The starting design is a nanobody that sits against a thermonuclease family protein from Bacillaceae, with CDR2 and the neighbouring framework lying across the target's helices and CDR3 reaching over its loops. Every structure and outcome here reflects how a structure prediction model sees the interface, and none was measured in a lab.

Target sequence: MFSLLDVNKFSVKVTDVIDGDTFVGDINIFPFNITLVNQHFRVFGVDTPERNEEGYHEATEFTAHHIEGKELTVKIIEKDAFGRWLTTVMLDENVTLNDLLLREGLAVNWSKGHGKAKKKVEV

Starting nanobody: EVQLLESGGGEVQPGGSLRLSCAASGFTVSDNRMSWYRQAPGKQREWVSTILIDGFTTYAESVKGRFTISRDNAKNTLYLQMSSLRAEDTAVYYCAKPKGKDFWGRGDDDNYYWGQGTLVTVKP

Structure prediction before any mutation:
């Protein structure tokens, strides 16, 4: 039984989308029949526009279209400094929300230590 | 050279319909997220609608349910079907193509190629 589990993959019922890279949902811990409700998630490795920035509505609606109200598999990496689960959001076997956001130009790559305040346009 | 040419504007009565076109050259419309913006006299340019590469569409709340963005890949043309038009829809309408993959902002002139615009006037 233990060998049948992917210990970093969880089923999440998405209940609310906050913006393009942030959402709320309930985690089902399948083997133990435990549900962690009202958990906050951050889409790993991407940064979408904030509410007062261009692209906010497109990114938020795109994310909501793909995940809101759905039960999805996520890969949880860790909890960030703000108490959110850093996640890869699986939409299909080979398709992640993370990659789709980047492909559409709705997000930029983001890594720890490069916060959104670094508006690093090359020249 | 990227070029965008809007057409289809004109005068219309309240409740009427218009279809705007944006003929594109120098790039493939379906390879890009494409947007419509509008600018009313004395106001800032505002976002209206976007169609994404995969075909997903989004709309400003003020036009949702009344406007439909679409594209015709064979004609390399972007469209905006406008219905139930209101006086507040009076504006010059522009299509926009982002300049780079890393830009997601709207309304920043330096981040987009813009057309010359087409005027839509909804009579009071």
């Amino acid at each position: 039984m233990f060998s049948l589990l992917d210990v970093n993959k969880f089923s999440v019922k998405v209940t609310d989308v906050i913006d393009g890279d942030t959402f709320v949902g309930d985690i089902n811990i399948f083997p133990f029949n435990i549900t962690l409700v009202n958990q906050h998630f951050r889409v790993f490795g991407v940064d979408t526009p904030e509410r007062n920035e261009e692209g906010y509505h497109e990114a938020t609606e795109f994310t909501a279209h793909h995940i809101e109200g759905k039960e999805l598999t996520v890969k949880i990496i860790e909890k960030d400094a703000f108490g959110r689960w850093l996640t890869t959001v699986m939409l299909d076997e080979n398709v992640t929300l993370n990659d789709l956001l980047l492909r559409e130009g709705l997000a930029v790559n983001w890594s720890k230590g490069h916060g959104k305040a670094k508006k690093k346009v090359e020249v | 050279e990227v070029q965008l040419l809007e057409s289809g504007g004109g005068e219309v009565q309240p409740g009427g319909s218009l279809r705007l076109s944006c003929a594109a050259s120098g790039f493939t419309v379906s390879d890009n997220r494409m947007s419509w913006y509008r600018q009313a006299p004395g106001k800032q340019r505002e976002w209206v609608s976007t169609i994404l590469i995969d075909g997903f569409t989004t709309y400003a709340e003020s036009v949702k349910g009344r406007f439909t963005i679409s594209r015709d890949n064979a004609k390399n043309t972007l469209y905006l079907q406008m219905s139930s038009l209101r006086a507040e829809d009076t504006a010059v309408y522009y299509c926009a193509k982002p300049k780079g993959k890393d830009f997601w902002g709207r309304g920043d002139d330096d981040n987009y190629y813009w057309g010359q615009g087409t005027l839509v006037t909804v009579k009071p």

Residues are numbered sequentially along each chain, not by an antibody scheme. The nanobody's Leu52 and Phe56 flank target Phe62, while the backbone at Ile53 and Asp54 hydrogen-bonds to target Glu104. Its Trp47 and Thr50 hydrogen-bond to target Glu58, its Lys64 pairs with target Glu61, and its CDR3 backbone holds target Glu54. Each mutant of the nanobody is made from, and compared with, the best design so far.

Phe56→Tyr, in CDR2, makes binding less likely, by the model. The phenylalanine lies against target Glu61, Phe62 and His65, whereas the mutant cannot be placed reliably. The added hydroxyl may lack room or a hydrogen-bond partner.

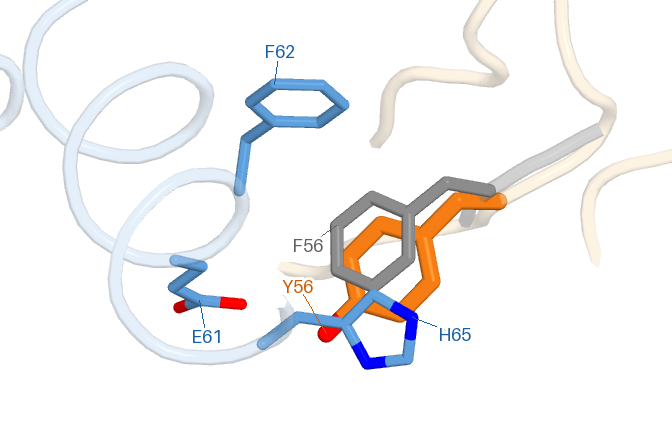
Phe56→Tyr beside target Glu61, Phe62 and His65, with the old side chain gray, the new one orange and target residues blue. Throughout, dashed lines are the polar contacts of just the one model drawn; the discussion ignores those that don't recur across predictions.

With Ile53→His in CDR2 and Gly105→Ile and Arg106→Tyr in CDR3, the model finds binding less likely. Ile53 and Arg106 had made backbone hydrogen bonds to target Glu104 and Glu54, respectively. No dependable pose remains to show which mutation does the harm.

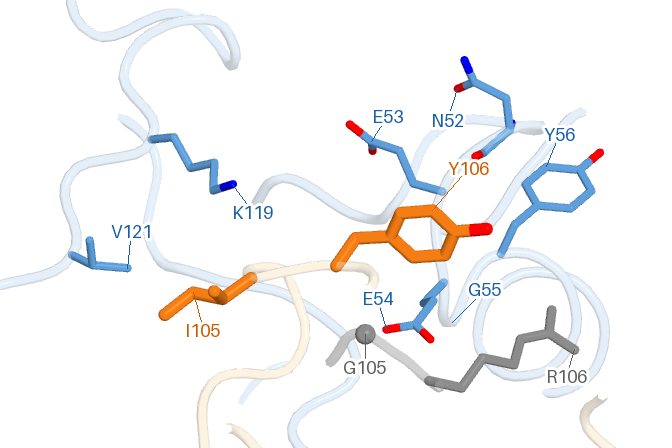
Arg106→Tyr and Gly105→Ile, overlaid on the earlier pose, near target Glu53, Glu54 and Gly55.

Ile53→Pro, Thr58→Ser and Trp104→Gly together leave the nanobody far less likely to bind in the model, and its position uncertain. Thr58 had rested on target Glu58 and Glu61, and Trp104 on target Val108. Trimming both plausibly costs packing, though the proline's effect cannot be separated.

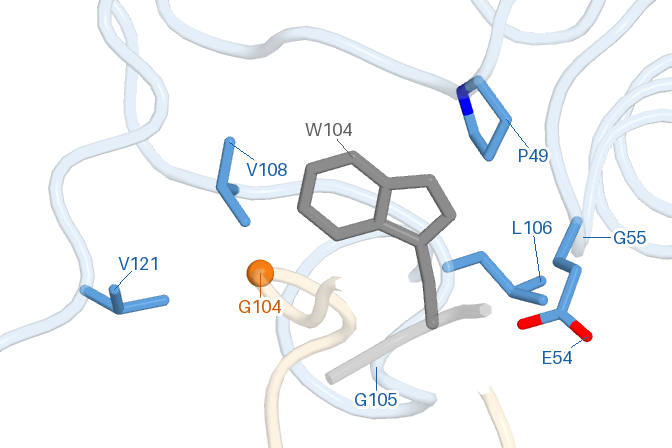
Trp104→Gly, overlaid on the earlier pose, near target Pro49 and Val108.

Leu52→Ile with Arg106→Lys leaves the predicted chance of binding about the same. Isoleucine covers target Phe62, Glu104 and Leu106 as leucine does, suggesting that a similar hydrophobic shape is tolerated. Lys106 only grazes target Glu53, without the former backbone bond to target Glu54. The starting design stays.

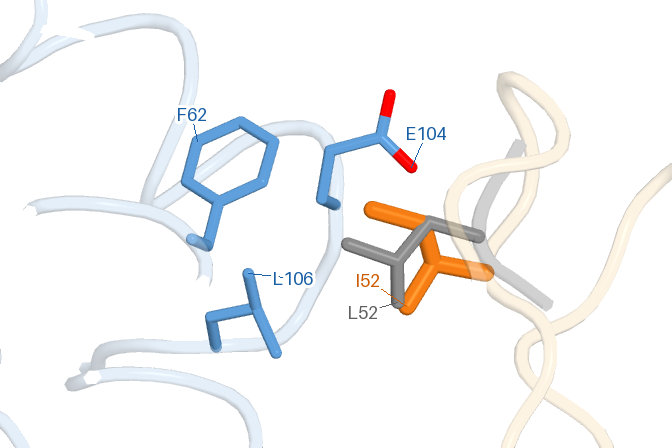
Leu52→Ile among target Phe62, Glu104 and Leu106.

Gly107→Phe, in CDR3, makes the nanobody far more likely to bind, by the model, and is carried forward. The glycine's backbone bond to target Glu54 gives way to a light touch. Elsewhere in the loop, Lys101 gains contact with target Arg103 and Trp104 leaves target Val108. Replacing a flexible glycine may reshape CDR3, but these contacts do not explain so large a gain.

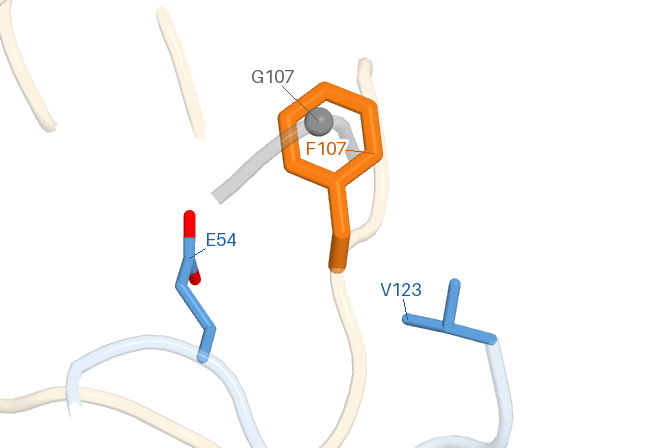
Gly107→Phe near target Glu54 and Val123, with the old nanobody overlaid on the new pose.

Ile53→Asn sharply lowers the modelled likelihood of binding. Ile53 had bonded to target Glu104 through its backbone, and the mutant finds no convincing placement. Asparagine could make that same bond, so the side chain may matter for the shape of the CDR2 turn.

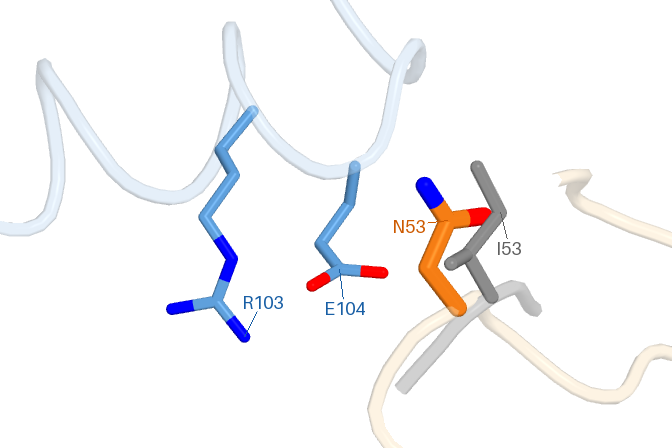
Ile53→Asn beside target Arg103 and Glu104.

After Asp54→Ile, the model rates binding as less likely. Isoleucine removes a negative charge beside target Glu104, keeps the backbone bond and adds contact with target Phe62, all of which looks helpful. However, the nanobody's Phe103 loses target Pro49, and a branched hydrophobic residue may suit this turn poorly.

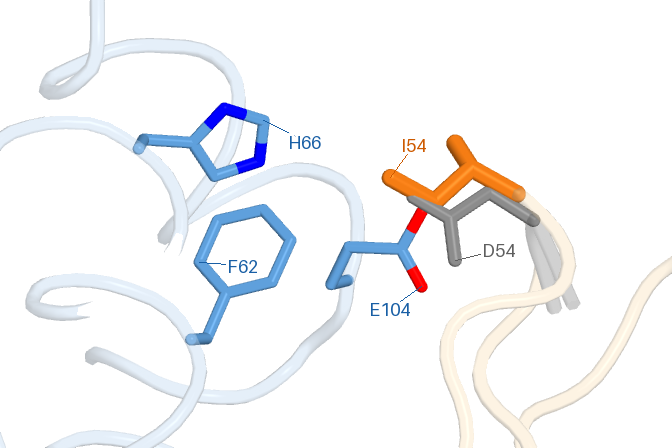
Asp54→Ile near target Phe62, His66 and Glu104.

The mutant carrying Leu52→Asp, Asp54→Glu and Gly105→Asp is less likely to bind, by the model, and sits differently. Position 52 abandons the patch around target Phe62 for a salt bridge with target Lys119, close to the like charge of target Glu122. Positions 54 and 105 lose their backbone bonds to the target. Added negative charge probably fits the original, acidic site badly.

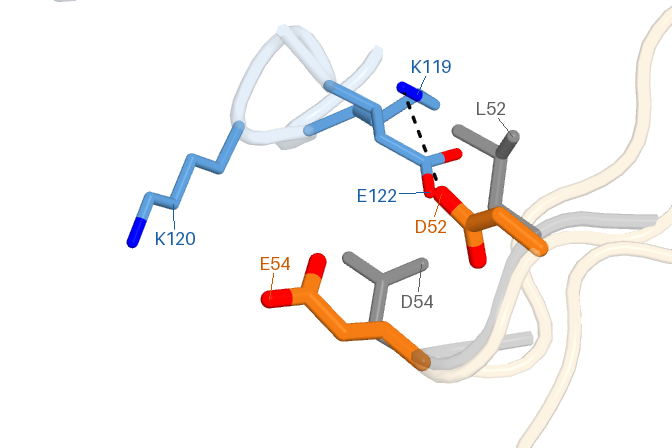
Leu52→Asp and Asp54→Glu near target Lys119, Lys120 and Glu122, with the old nanobody overlaid on the new pose.

Asp54→Ser, Pro98→Tyr and Asp108→Gly make binding more likely in the model, and all join Phe107 in the best design so far. Serine keeps the backbone bond to target Glu104 and replaces charge repulsion with a side-chain hydrogen bond. In CDR3, Tyr98 reaches target Gly105, where proline had no steady contact, and Gly108 brushes target Glu54.

The pose also shifts. Phe107 now lies against target Thr48, Pro49, Glu53 and Val108, and the nanobody's Arg33 regains a hydrogen bond to the backbone of target Gly105, while nanobody residues 101 to 103 lose their packing. No single mutation can take the credit.

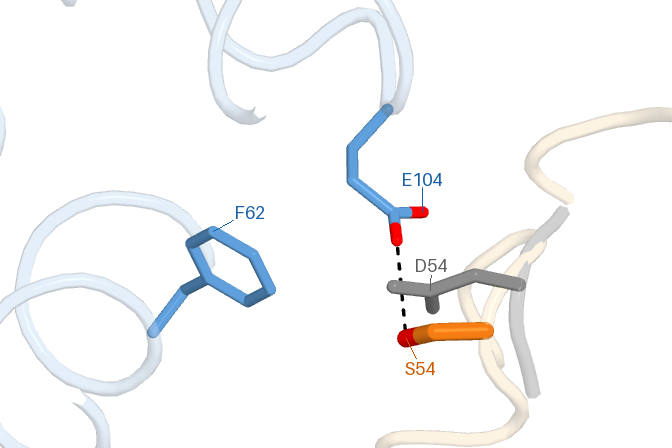
Asp54→Ser beside target Phe62 and Glu104.

Combining Tyr98→Gly, Phe103→Gln and Gly108→Asn makes predicted binding far less likely. None of the new residues holds the target steadily, and Ile53 stops packing against target Glu104. Phe103 and Gly108 had only marginal contacts, so losing the tyrosine ring on target Gly105 is a plausible, unproven cause.

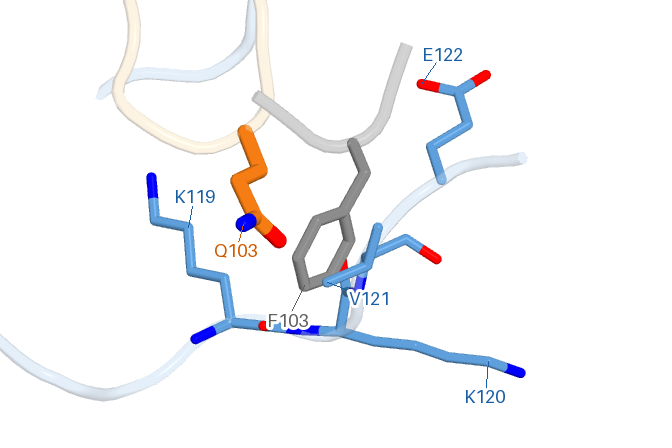
Phe103→Gln near target Lys119, Lys120 and Val121.

Val29→Phe in CDR1, together with Ser54→Asp and Phe103→Asp, gives a mutant the model considers far less likely to bind. It has no trustworthy pose. Val29 and Phe103 had little or no contact, whereas Ser54 bonded to target Glu104. Returning an acid there may restore repulsion, though the other mutations could disturb the loops.

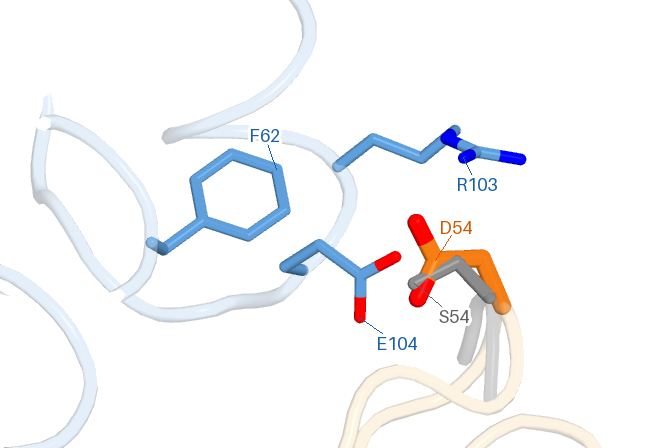
Ser54→Asp near target Phe62, Arg103 and Glu104.

With Arg33→Tyr, Ile53→Lys and Phe107→Leu, the modelled chance of binding falls steeply, and no clear pose emerges. All the replaced residues were engaged: Arg33 with target Gly105, Ile53 with target Glu104, and Phe107 with the surface around target Pro49. Leucine offers less flat surface than phenylalanine, but any of these changes could be responsible.

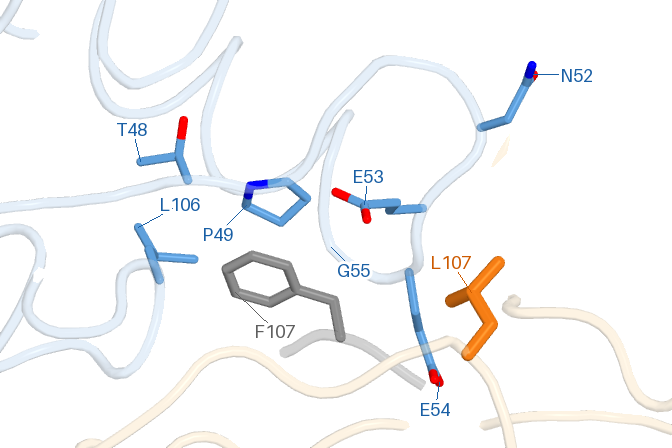
Phe107→Leu, overlaid on the earlier pose, near target Thr48, Pro49 and Glu53.

Ser54→Ile, Asp102→Gly and Trp104→Phe yield a nanobody far less likely to bind, by the model. Isoleucine again touches target Phe62 but cannot make serine's side-chain bond to target Glu104. In a shifted pose, Phe103 settles on target Val108, which the previously unengaged positions 102 and 104 only skim. Ile54 is a reasonable suspect, having also fared worse on its own.

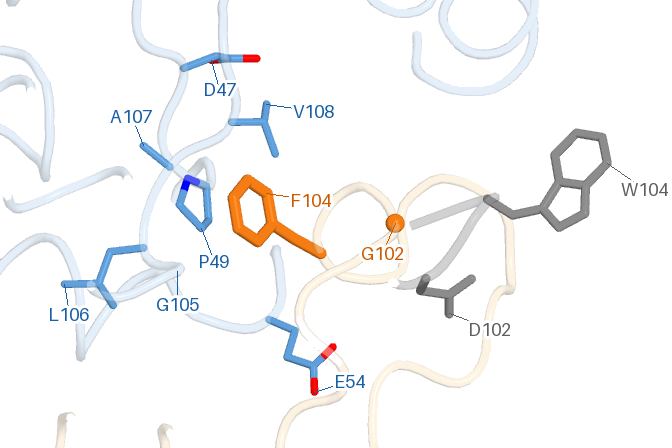
Trp104→Phe and Asp102→Gly near target Pro49 and Val108, with the old nanobody overlaid on the new pose.

The Phe107→Trp mutant is about as likely to bind as the best design so far, by the model. Tryptophan keeps phenylalanine's contacts and extends to target Glu54 and Ala107. The site seems to accept a larger aromatic ring without rewarding it, and Phe107 stays.

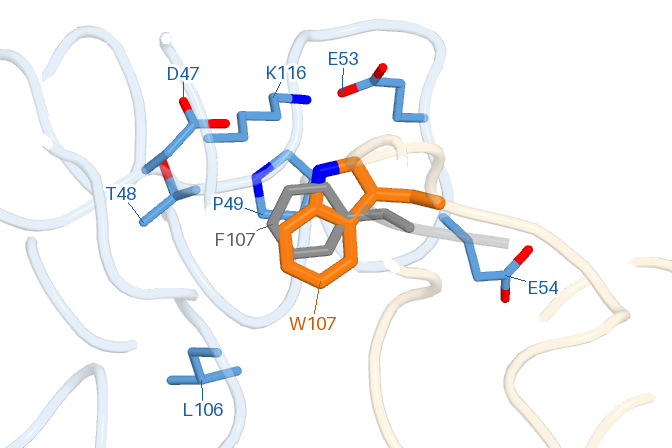
Phe107→Trp near target Thr48, Pro49, Glu53 and Glu54.

Leu52→Glu makes binding far less likely in the model. Leucine had nestled among target Phe62, Glu104 and Leu106, and without it the nanobody has no reliable position. A carboxylate would probably be partly buried against hydrophobic residues and repelled by target Glu104.

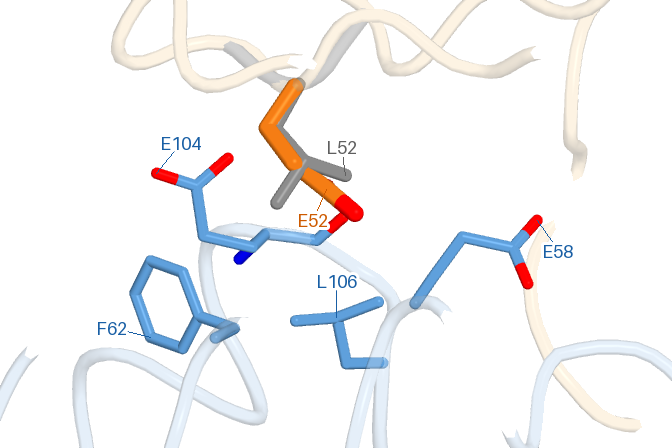
Leu52→Glu, overlaid on the earlier pose, near target Glu58, Phe62, Glu104 and Leu106.

Pairing Phe56→Leu with Phe107→Thr greatly reduces the predicted chance of binding. One ring had covered the target helix around Phe62 and the other the target loops around Pro49, and the mutant's placement is uncertain. The smaller side chains likely cover too little surface, though their separate costs are unknown.

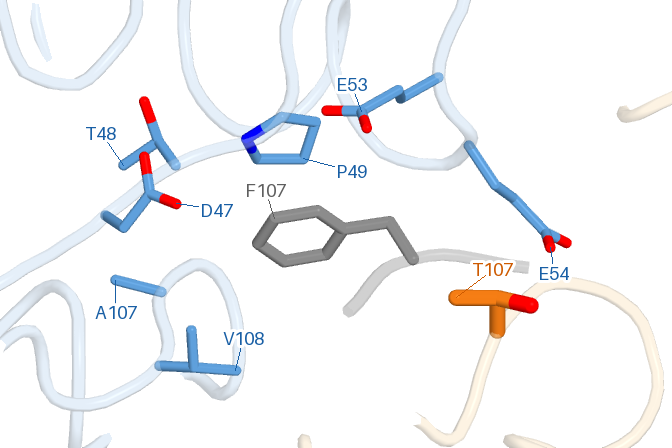
Phe107→Thr, overlaid on the earlier pose, near target Thr48, Pro49, Glu53 and Val108.

With Ile53→Pro and Lys101→Leu, the nanobody is more likely to bind, by the model, and both mutations are kept. Proline stays against target Glu104 without the backbone hydrogen bond, and may stiffen the CDR2 turn. Leu101 makes a hydrophobic contact with target Val108, where lysine had no steady partner. Either could supply the gain, and proline's earlier poor showing may reflect the mutations accompanying it then.

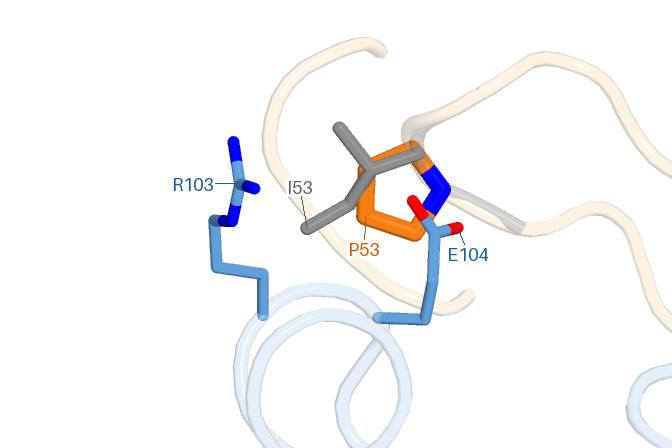
Ile53→Pro beside target Arg103 and Glu104.

Ser35→Tyr in CDR1 plus Pro53→Tyr leaves modelled binding far less likely. Ser35 had just reached target Glu58 and Pro53 had rested on target Glu104, but the mutant has no convincing pose. Either bulky ring may crowd the interface.

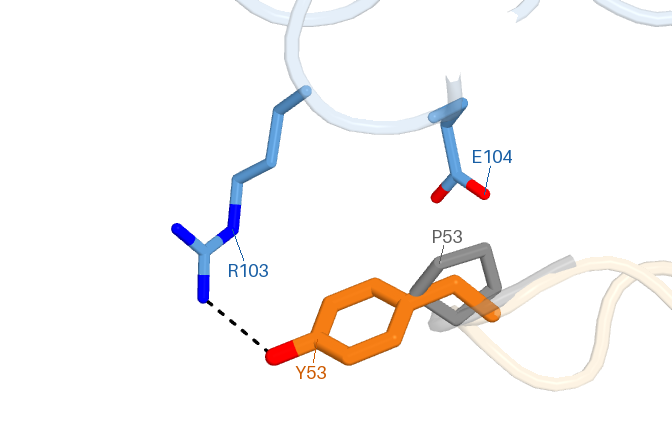
Pro53→Tyr beside target Arg103 and Glu104.

The best design overall carries Ile53→Pro, Asp54→Ser, Pro98→Tyr, Lys101→Leu, Gly107→Phe and Asp108→Gly. The model places it confidently and finds it far more likely to bind than the starting design.

Final nanobody: EVQLLESGGGEVQPGGSLRLSCAASGFTVSDNRMSWYRQAPGKQREWVSTILPSGFTTYAESVKGRFTISRDNAKNTLYLQMSSLRAEDTAVYYCAKYKGLDFWGRFGDDNYYWGQGTLVTVKP

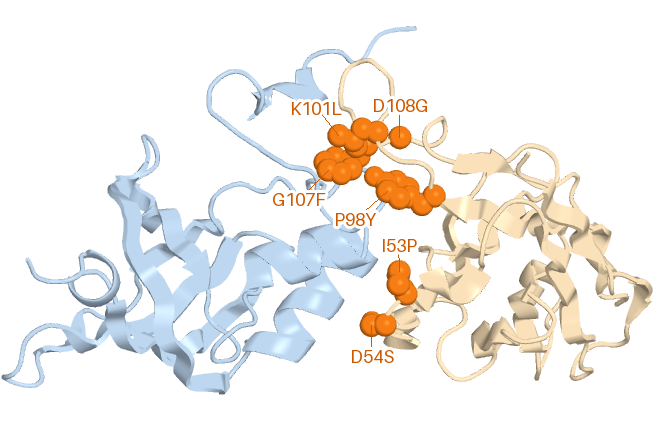
The final complex, with the target pale blue, the nanobody pale orange and the side chains that differ from the start as orange spheres.

Against this target, the predictions favor hydrophobic packing surrounded by partners for its glutamates. In the nanobody's CDR2, that means leucine or isoleucine at 52 and phenylalanine at 56 around target Phe62, with proline or isoleucine at 53 and a small hydrogen-bond donor, serine, at 54 beside target Glu104. In CDR3, they favor phenylalanine or tryptophan at 107 over target Pro49. Tyr98 on target Gly105 and Leu101 on target Val108 also feature, although neither is tested alone.

The favored interface also has the nanobody's Trp47, Thr50, Thr58 and Lys64 along target Glu58 and Glu61, its Arg33 on target Gly105, and its Tyr37 and Tyr112 on target Glu54. In the nanobody, the predictions disfavor an acid at 52, asparagine at 53, isoleucine at 54 and tyrosine at 56. Combined mutants also argue, less directly, against large side chains at 53 and against removing the aromatic rings at 56, 98 and 107.